Antibody Design Against a DRBM Domain-Containing Protein from Neoptera

Target sequence: MLQSAVLKVQTFNYVQFLQEIASEQQFEVTYVDIEEKTITGKCQCLVQLSTLPVAVCHGQGGTSKEAQTEAALHALEYLKIMTRK

Starting antibody Fv, with heavy (HC) and light (LC) chains each numbered sequentially: VH: QVQLVQSGGEVKKPGASVKVSCKASGYKFTYLSFSWVRQAPGQGLEWMGWIRAYDDDTKYAQKVQGRVSMTIDTHTSTANMELRSLRSDDTAVYYCAKLFGSSSSSNSYYEIDVWGQGTTVTVSS VL: DVVMTQSPLSLPVTLGQPASISCRSSQSLLDNPFLSPVSWFQQRPGQSPRRLIYKDILQRSGVPDRFSGSGSGTDFTLKISRVEAEDVGVYYCMQGYQTPYTFGGGTKVEIK

Computed backbone of the complex, before any changes:
Amino acid sequence: MLQSAVLKVQTFNYVQFLQEIASEQQFEVTYVDIEEKTITGKCQCLVQLSTLPVAVCHGQGGTSKEAQTEAALHALEYLKIMTRK
Amino acid sequence: QVQLVQSGGEVKKPGASVKVSCKASGYKFTYLSFSWVRQAPGQGLEWMGWIRAYDDDTKYAQKVQGRVSMTIDTHTSTANMELRSLRSDDTAVYYCAKLFGSSSSSNSYYEIDVWGQGTTVTVSS
Amino acid sequence: DVVMTQSPLSLPVTLGQPASISCRSSQSLLDNPFLSPVSWFQQRPGQSPRRLIYKDILQRSGVPDRFSGSGSGTDFTLKISRVEAEDVGVYYCMQGYQTPYTFGGGTKVEIK
């Protein structure tokens, strides 16, 4: 049984939420799809945040949307760490 | 800072309709989602529904289902709520409120971030 | 529908002392690392409600540090570490977890 379904069942619209934070905090979010697949054949995506300093996060998945979503998730995790208090 | 400014108060007779507008500023409107909440005199807060700009989803509380319409005009950055077939127990202060958060297929994590100043609607014969 | 039961209904407080308000949901609300299923609001006399607690994913203020929220599952608490005169008003919890979203009945905070 593939347990990655736990992530799918709990999916939060990370791309939409990241954009909402960016609008509130006034930085830009830019996604770049990577043409090359991973060794296991997965799509790849980078997301850049025009924060200070600039942040770049990577995601991968079976589709370009899934890769983008994972990149957004990693960006949110980064932002949570950088804003923790 | 997002600010929400609502239209002025209104006095209506039973059976009429009211339209309350809510103009947002200081924000890119295409990302905004709104809730409407009302408060009858001396009472608590009652959720009426939402409208989400990013996927055009609407949901209404059962008590007002069939009598309420919520829309967003992205050109004017204005959310509108219309309540039809007014009754005396619709007398309340009506608030627009900016939602912040997201949802999944099974549940949500929405918080209310910013409230408008409120619009008093009085329904009397 | 998720019912939010808030207690106490009236809370007389002493300036400078801690205060606590409880909110219980009729079903378990799952937590999330970025957002809470439960929000807290303050409504001062004659004013609109205002948001009290943010998860710290955002870099913004406007809420005094003396307000904190905690809880999970069905039990949620708003704490004021040191009550000030400006804290008078009615406090509400809200669940934003399942539609229809629902509020607690309110807690009136007064200085005694």

All structures and binding effects here are computer predictions, not measurements.

Q: The starting design is the current lead. Its HC G101, in CDR-H3, makes backbone hydrogen bonds to target Q16 and E20. G to S at HC position 101: keep or toss?

A: Toss; predicted binding worsens. The candidate cannot be placed reliably on the target. Glycine may allow a close approach to the helix that a side chain obstructs.

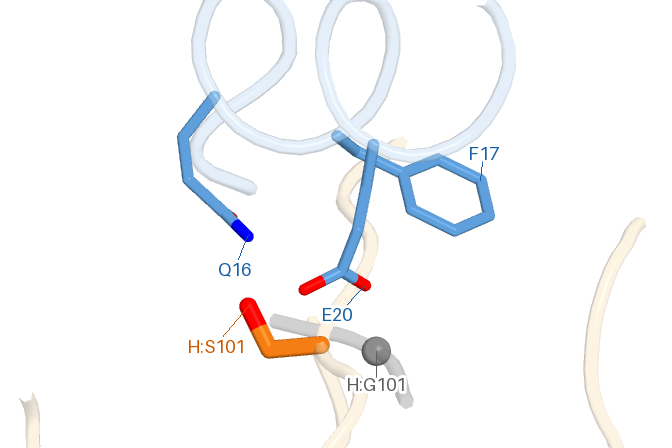
G to S at HC 101, laid onto the earlier pose near target Q16, F17 and E20, with the old side chain gray, the new orange and the target blue. Each close-up shows one of several predicted models, with close polar atoms joined by dashes; the text counts only contacts that most of the models share.

Q: HC S104 grazes target T11, and LC L35 rests against target F12 and F17. Does S to T at HC position 104, with L to F at LC position 35, enhance binding?

A: No, it reduces predicted binding. No dependable pose emerges. Both substitutions add bulk, and either could crowd the interface.

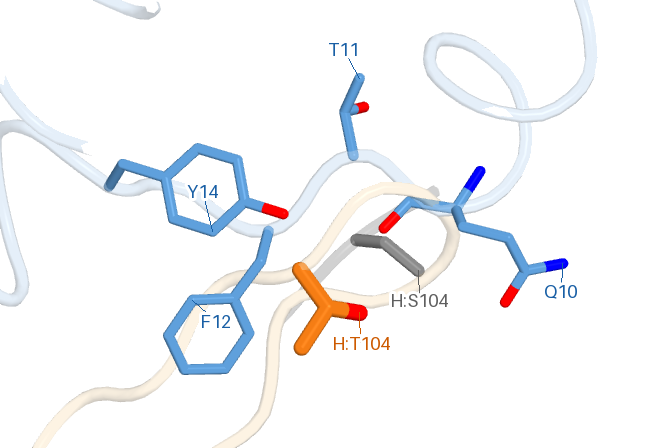
S to T at HC 104, laid onto the earlier pose near target Q10, T11, F12 and Y14.

Q: HC L99 brushes target E20, and the LC P33 backbone hydrogen-bonds to target K80. What consequence does L to Q at HC position 99, with P to I at LC position 33, have?

A: Modelled binding becomes weaker. The pose is uncertain, so contacts offer no explanation, though either substitution might reshape its loop.

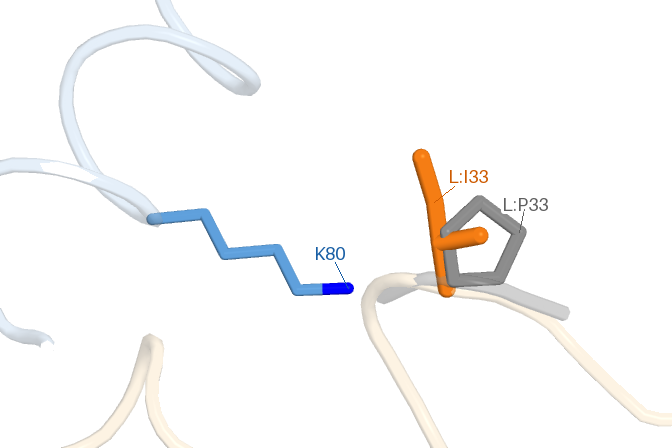
P to I at LC 33, with target K80.

Q: HC D113 sits close to target E24. D to N at HC position 113: keep or toss?

A: Keep; predicted binding improves, making this the current lead. HC N113 hydrogen-bonds to target E24, so a similarly sized, neutral amide probably turns repulsion between acids into attraction. HC F100 also reaches target E24, and HC S103 pairs backbones with target N13.

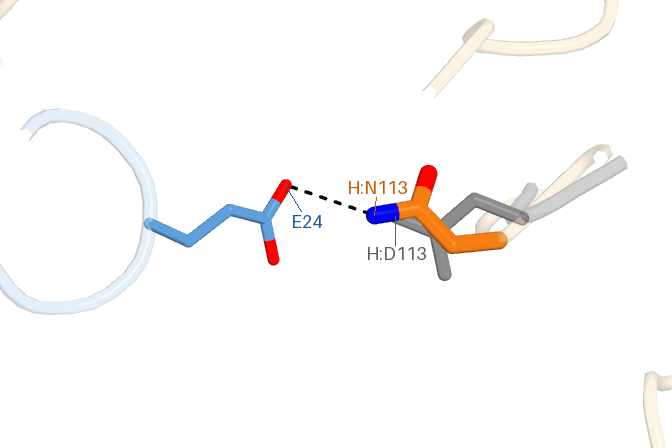
D to N at HC 113, with target E24.

Q: LC L30, in CDR-L1, has no lasting contact with the target. Does L to V at LC position 30 enhance binding?

A: No, computed binding falls. Valine makes no lasting contact either. Small gains elsewhere, at target T11 and F12, leave the decline unexplained.

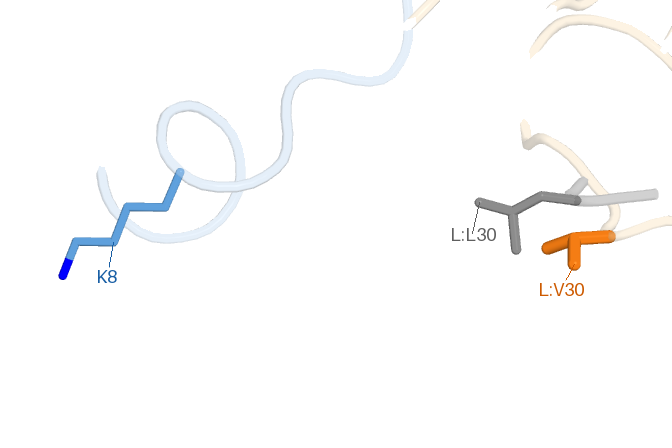
L to V at LC 30, with target K8.

Q: HC S105 touches and hydrogen-bonds to target T11, while LC Q59 now has no consistent contact. What follows from S to G at HC position 105, with Q to D at LC position 59?

A: Predicted binding becomes stronger, and both join the current lead. HC G105 pairs backbones with target T11, while LC D59 stays unengaged. HC S104 and Y54 gain hydrogen bonds to target T11 and N13, respectively. Glycine may help CDR-H3 settle along this target loop, but neither substitution is tested alone.

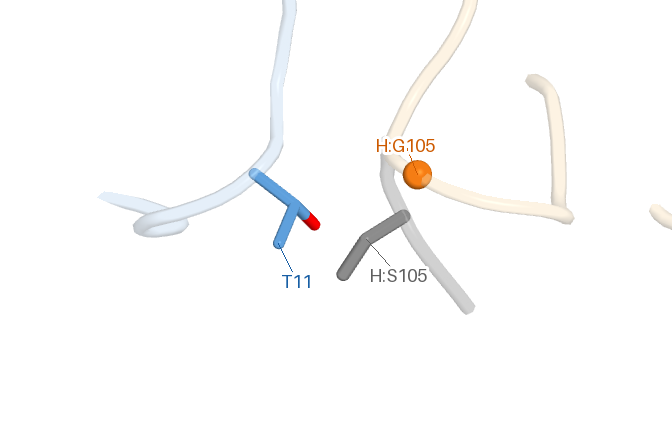
S to G at HC 105, with target T11.

Q: LC P33 hydrogen-bonds to target K80 through its backbone. P to L at LC position 33: keep or toss?

A: Toss; predicted binding worsens sharply. That bond survives, but HC contacts rearrange, including losses at target N13 and F17. Proline's rigid ring may hold CDR-L1 in shape, which also fits the earlier isoleucine candidate.

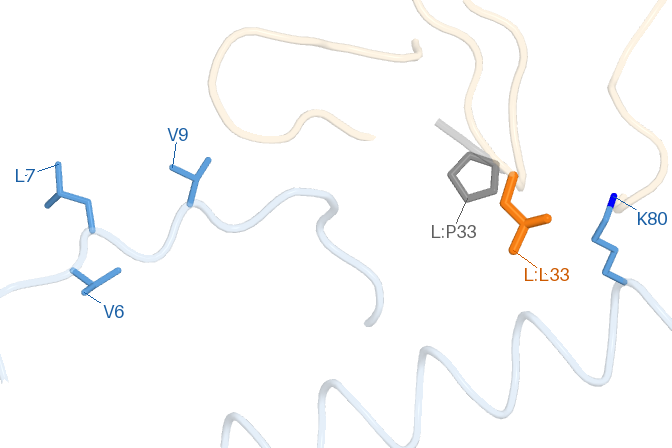
P to L at LC 33, with target V6, L7, V9 and K80.

Q: HC S102 lies against target F12, Q16 and F17, hydrogen-bonding to Q16 and the N13 backbone. LC L35 also touches target F12 and F17. Does S to A at HC position 102, with L to I at LC position 35, enhance binding?

A: Yes, predicted binding is greatly enhanced, and this becomes the current lead. Both new residues keep the packing, though alanine gives up the hydrogen bonds. LC L30 gains contact with target V9, and LC D65 forms a salt bridge with target K85. Compact nonpolar groups plausibly suit the aromatic patch, but the credit cannot be divided.

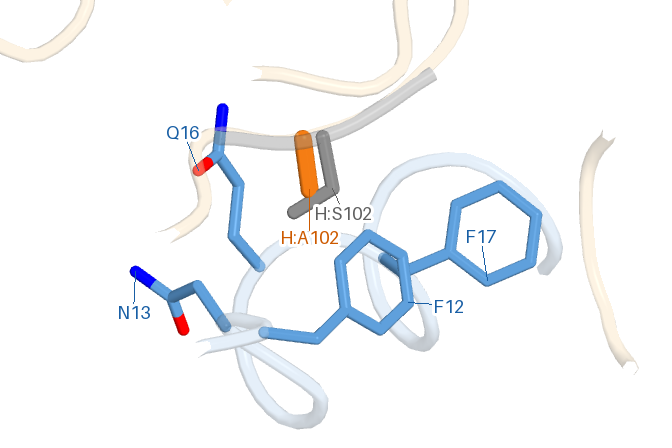
S to A at HC 102, with target F12, N13, Q16 and F17.

Q: HC Y109 leans on target F12. What consequence does Y to D at HC position 109 have?

A: Modelled binding becomes much weaker. Aspartate still touches target F12 and adds a salt bridge to target K8, but HC S104 loses its bond to the target F12 backbone. An exposed charge pair probably cannot replace aromatic packing.

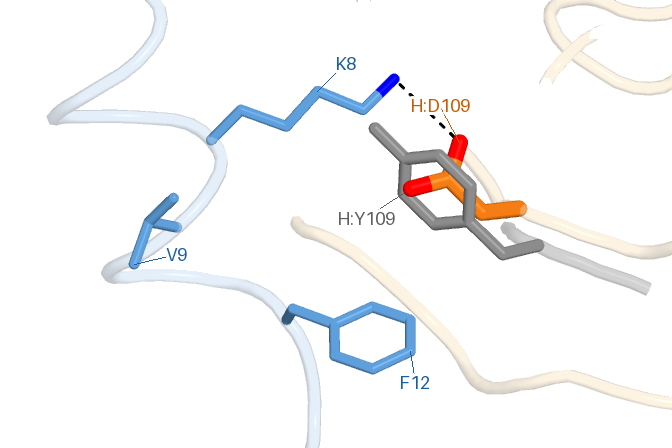
Y to D at HC 109, with target K8, V9 and F12.

Q: HC Y31 contacts target Q19, and HC S104 hydrogen-bonds to target T11 and the F12 backbone. Y to W at HC position 31, with S to R at HC position 104: keep or toss?

A: Toss; predicted binding worsens greatly. Tryptophan retains the contact with target Q19. Arginine bonds to the target Q10 backbone in place of serine's partners, and HC G105 loses its pairing with target T11. Bulk may disrupt this close fit, although tryptophan could share responsibility.

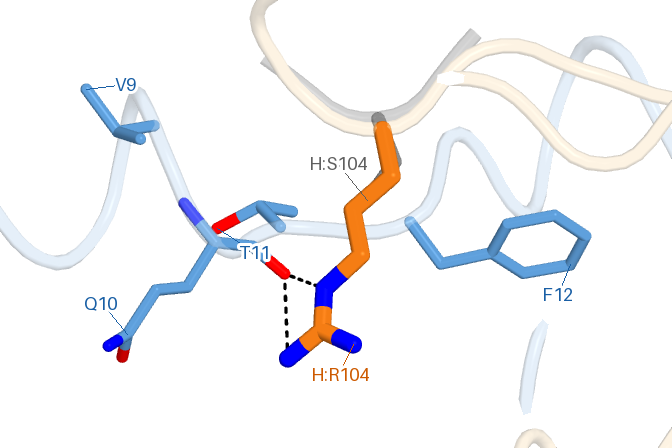
S to R at HC 104, with target V9, Q10, T11 and F12.

Q: HC Y31 touches target Q19, and LC L58 covers target I21, E24 and Q25. Does Y to S at HC position 31, with L to G at LC position 58, enhance binding?

A: No, predicted binding is essentially unaltered, and the current lead stands. Serine loses its hold and glycine only skims the target. Meanwhile, HC K98 shifts its salt bridge from target E24 to E20, and LC R51 takes up target E24. Either the lost packing matters little or these shifts compensate.

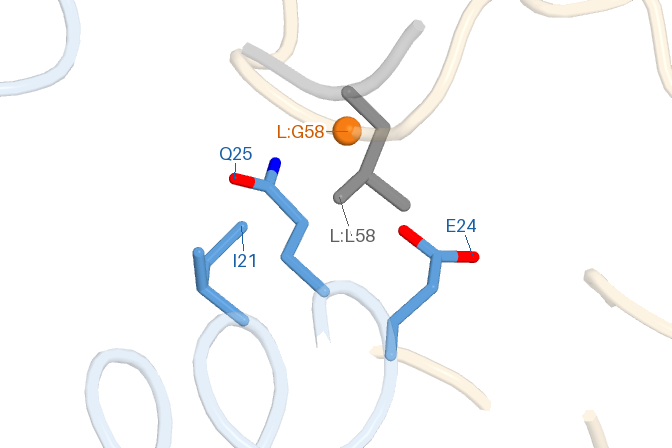
L to G at LC 58, with target I21, E24 and Q25.

Q: LC N32 rests on target V9. What consequence does N to S at LC position 32 have?

A: Computed binding becomes weaker. Serine touches target F12 instead, and LC L30 also leaves target V9. Asparagine may help position CDR-L1 against that valine.

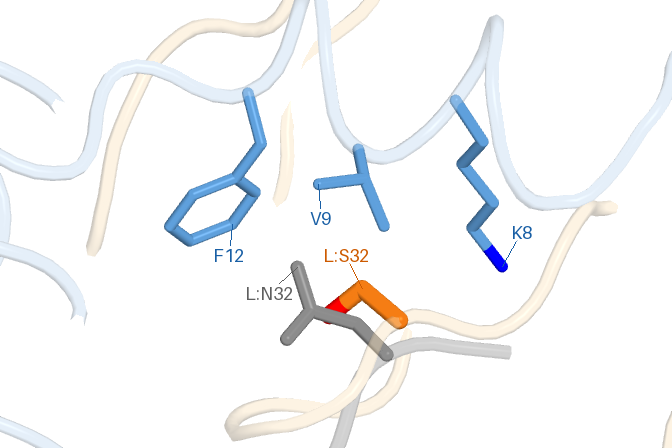
N to S at LC 32, with target K8, V9 and F12.

Q: The current lead still has LC N32 against target V9. N to D at LC position 32: keep or toss?

A: Toss; predicted binding worsens markedly. Aspartate likewise moves to target F12, and LC L30 again loses target V9. Since the shape barely changes, charge beside these nonpolar residues is a likely penalty.

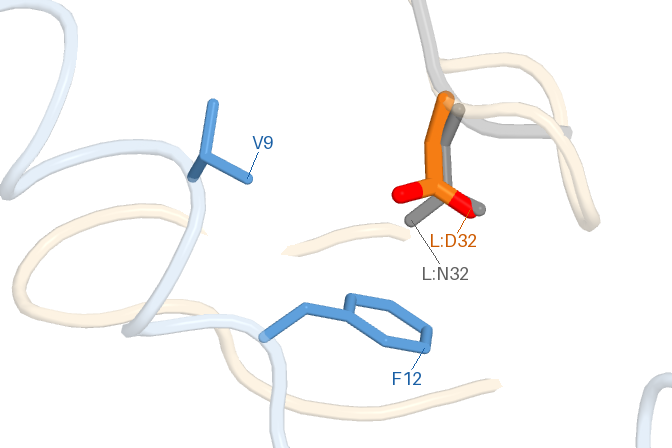
N to D at LC 32, with target V9 and F12.

Q: HC Y110 hydrogen-bonds to target Q16, and LC N32 contacts target V9. Does Y to T at HC position 110, with N to M at LC position 32, enhance binding?

A: No, it strongly reduces predicted binding. Threonine loses touch with the target. Methionine spreads across target V9, F12 and Y14, yet LC L30 slips off V9 and LC D65 loses its salt bridge. Either substitution could be responsible, so broader contact is no guarantee.

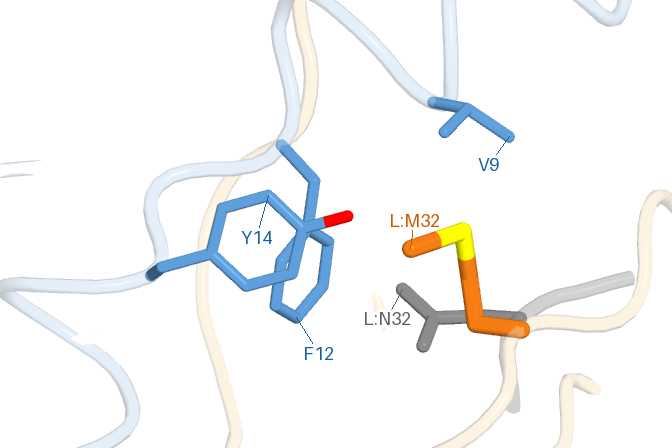
N to M at LC 32, with target V9, F12 and Y14.

Q: HC Y31 meets target Q19, and HC A102 nestles against target F12, Q16 and F17. What follows from Y to F at HC position 31, with A to I at HC position 102?

A: Modelled binding becomes far weaker. Phenylalanine makes no stable contact. Isoleucine reaches target Y14 but leaves Q16, while HC G101 and S103 lose hydrogen bonds to target E20 and Q16. Crowding at HC 102 seems likely, though it is not tested alone.

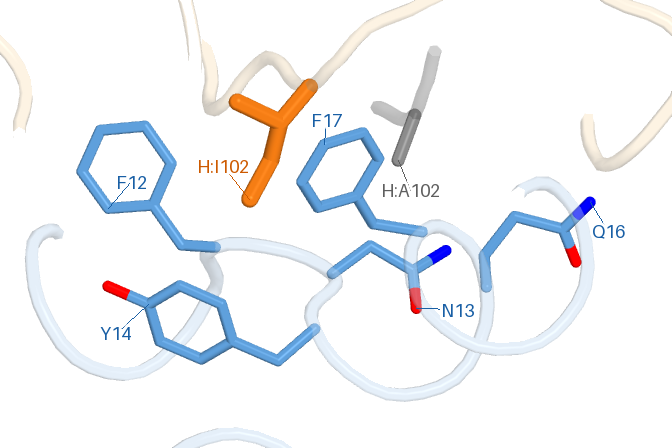
A to I at HC 102, with target F12, N13, Y14, Q16 and F17.

The best design overall carries S to A at position 102, S to G at 105 and D to N at 113 in HC, plus L to I at 35 and Q to D at 59 in LC. It is predicted to bind far better than the start, with a confidently modelled interface.

Final sequence: VH: QVQLVQSGGEVKKPGASVKVSCKASGYKFTYLSFSWVRQAPGQGLEWMGWIRAYDDDTKYAQKVQGRVSMTIDTHTSTANMELRSLRSDDTAVYYCAKLFGASSGSNSYYEINVWGQGTTVTVSS VL: DVVMTQSPLSLPVTLGQPASISCRSSQSLLDNPFISPVSWFQQRPGQSPRRLIYKDILDRSGVPDRFSGSGSGTDFTLKISRVEAEDVGVYYCMQGYQTPYTFGGGTKVEIK

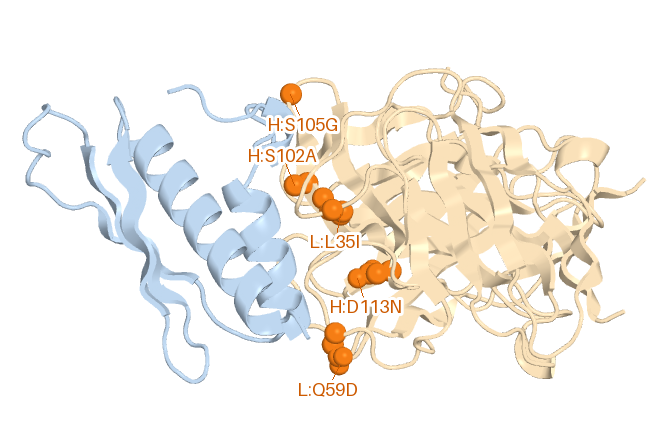
The whole final complex, with the target pale blue, the binder pale orange and side chains that differ from the start as orange spheres.

The predictions favor nonpolar cover for target F12, F17 and I21, supplied by HC F100, A102 and Y109 and LC I35 and I57, with LC F34 spanning target F17 and the helix around L76. They favor small residues at HC 101 to 105, which hydrogen-bond along target T11 to E20, with HC Y110 also bonding to target Q16. Target E24 suits a neutral donor or positive partner, such as HC N113 and K98. LC L30, N32 and P33 are best retained, probably for loop shape, while HC 31 and LC 58 appear more tolerant. The predictions argue against bulk in the CDR-H3 tip, replacing LC P33, and acids beside target E24 or F12.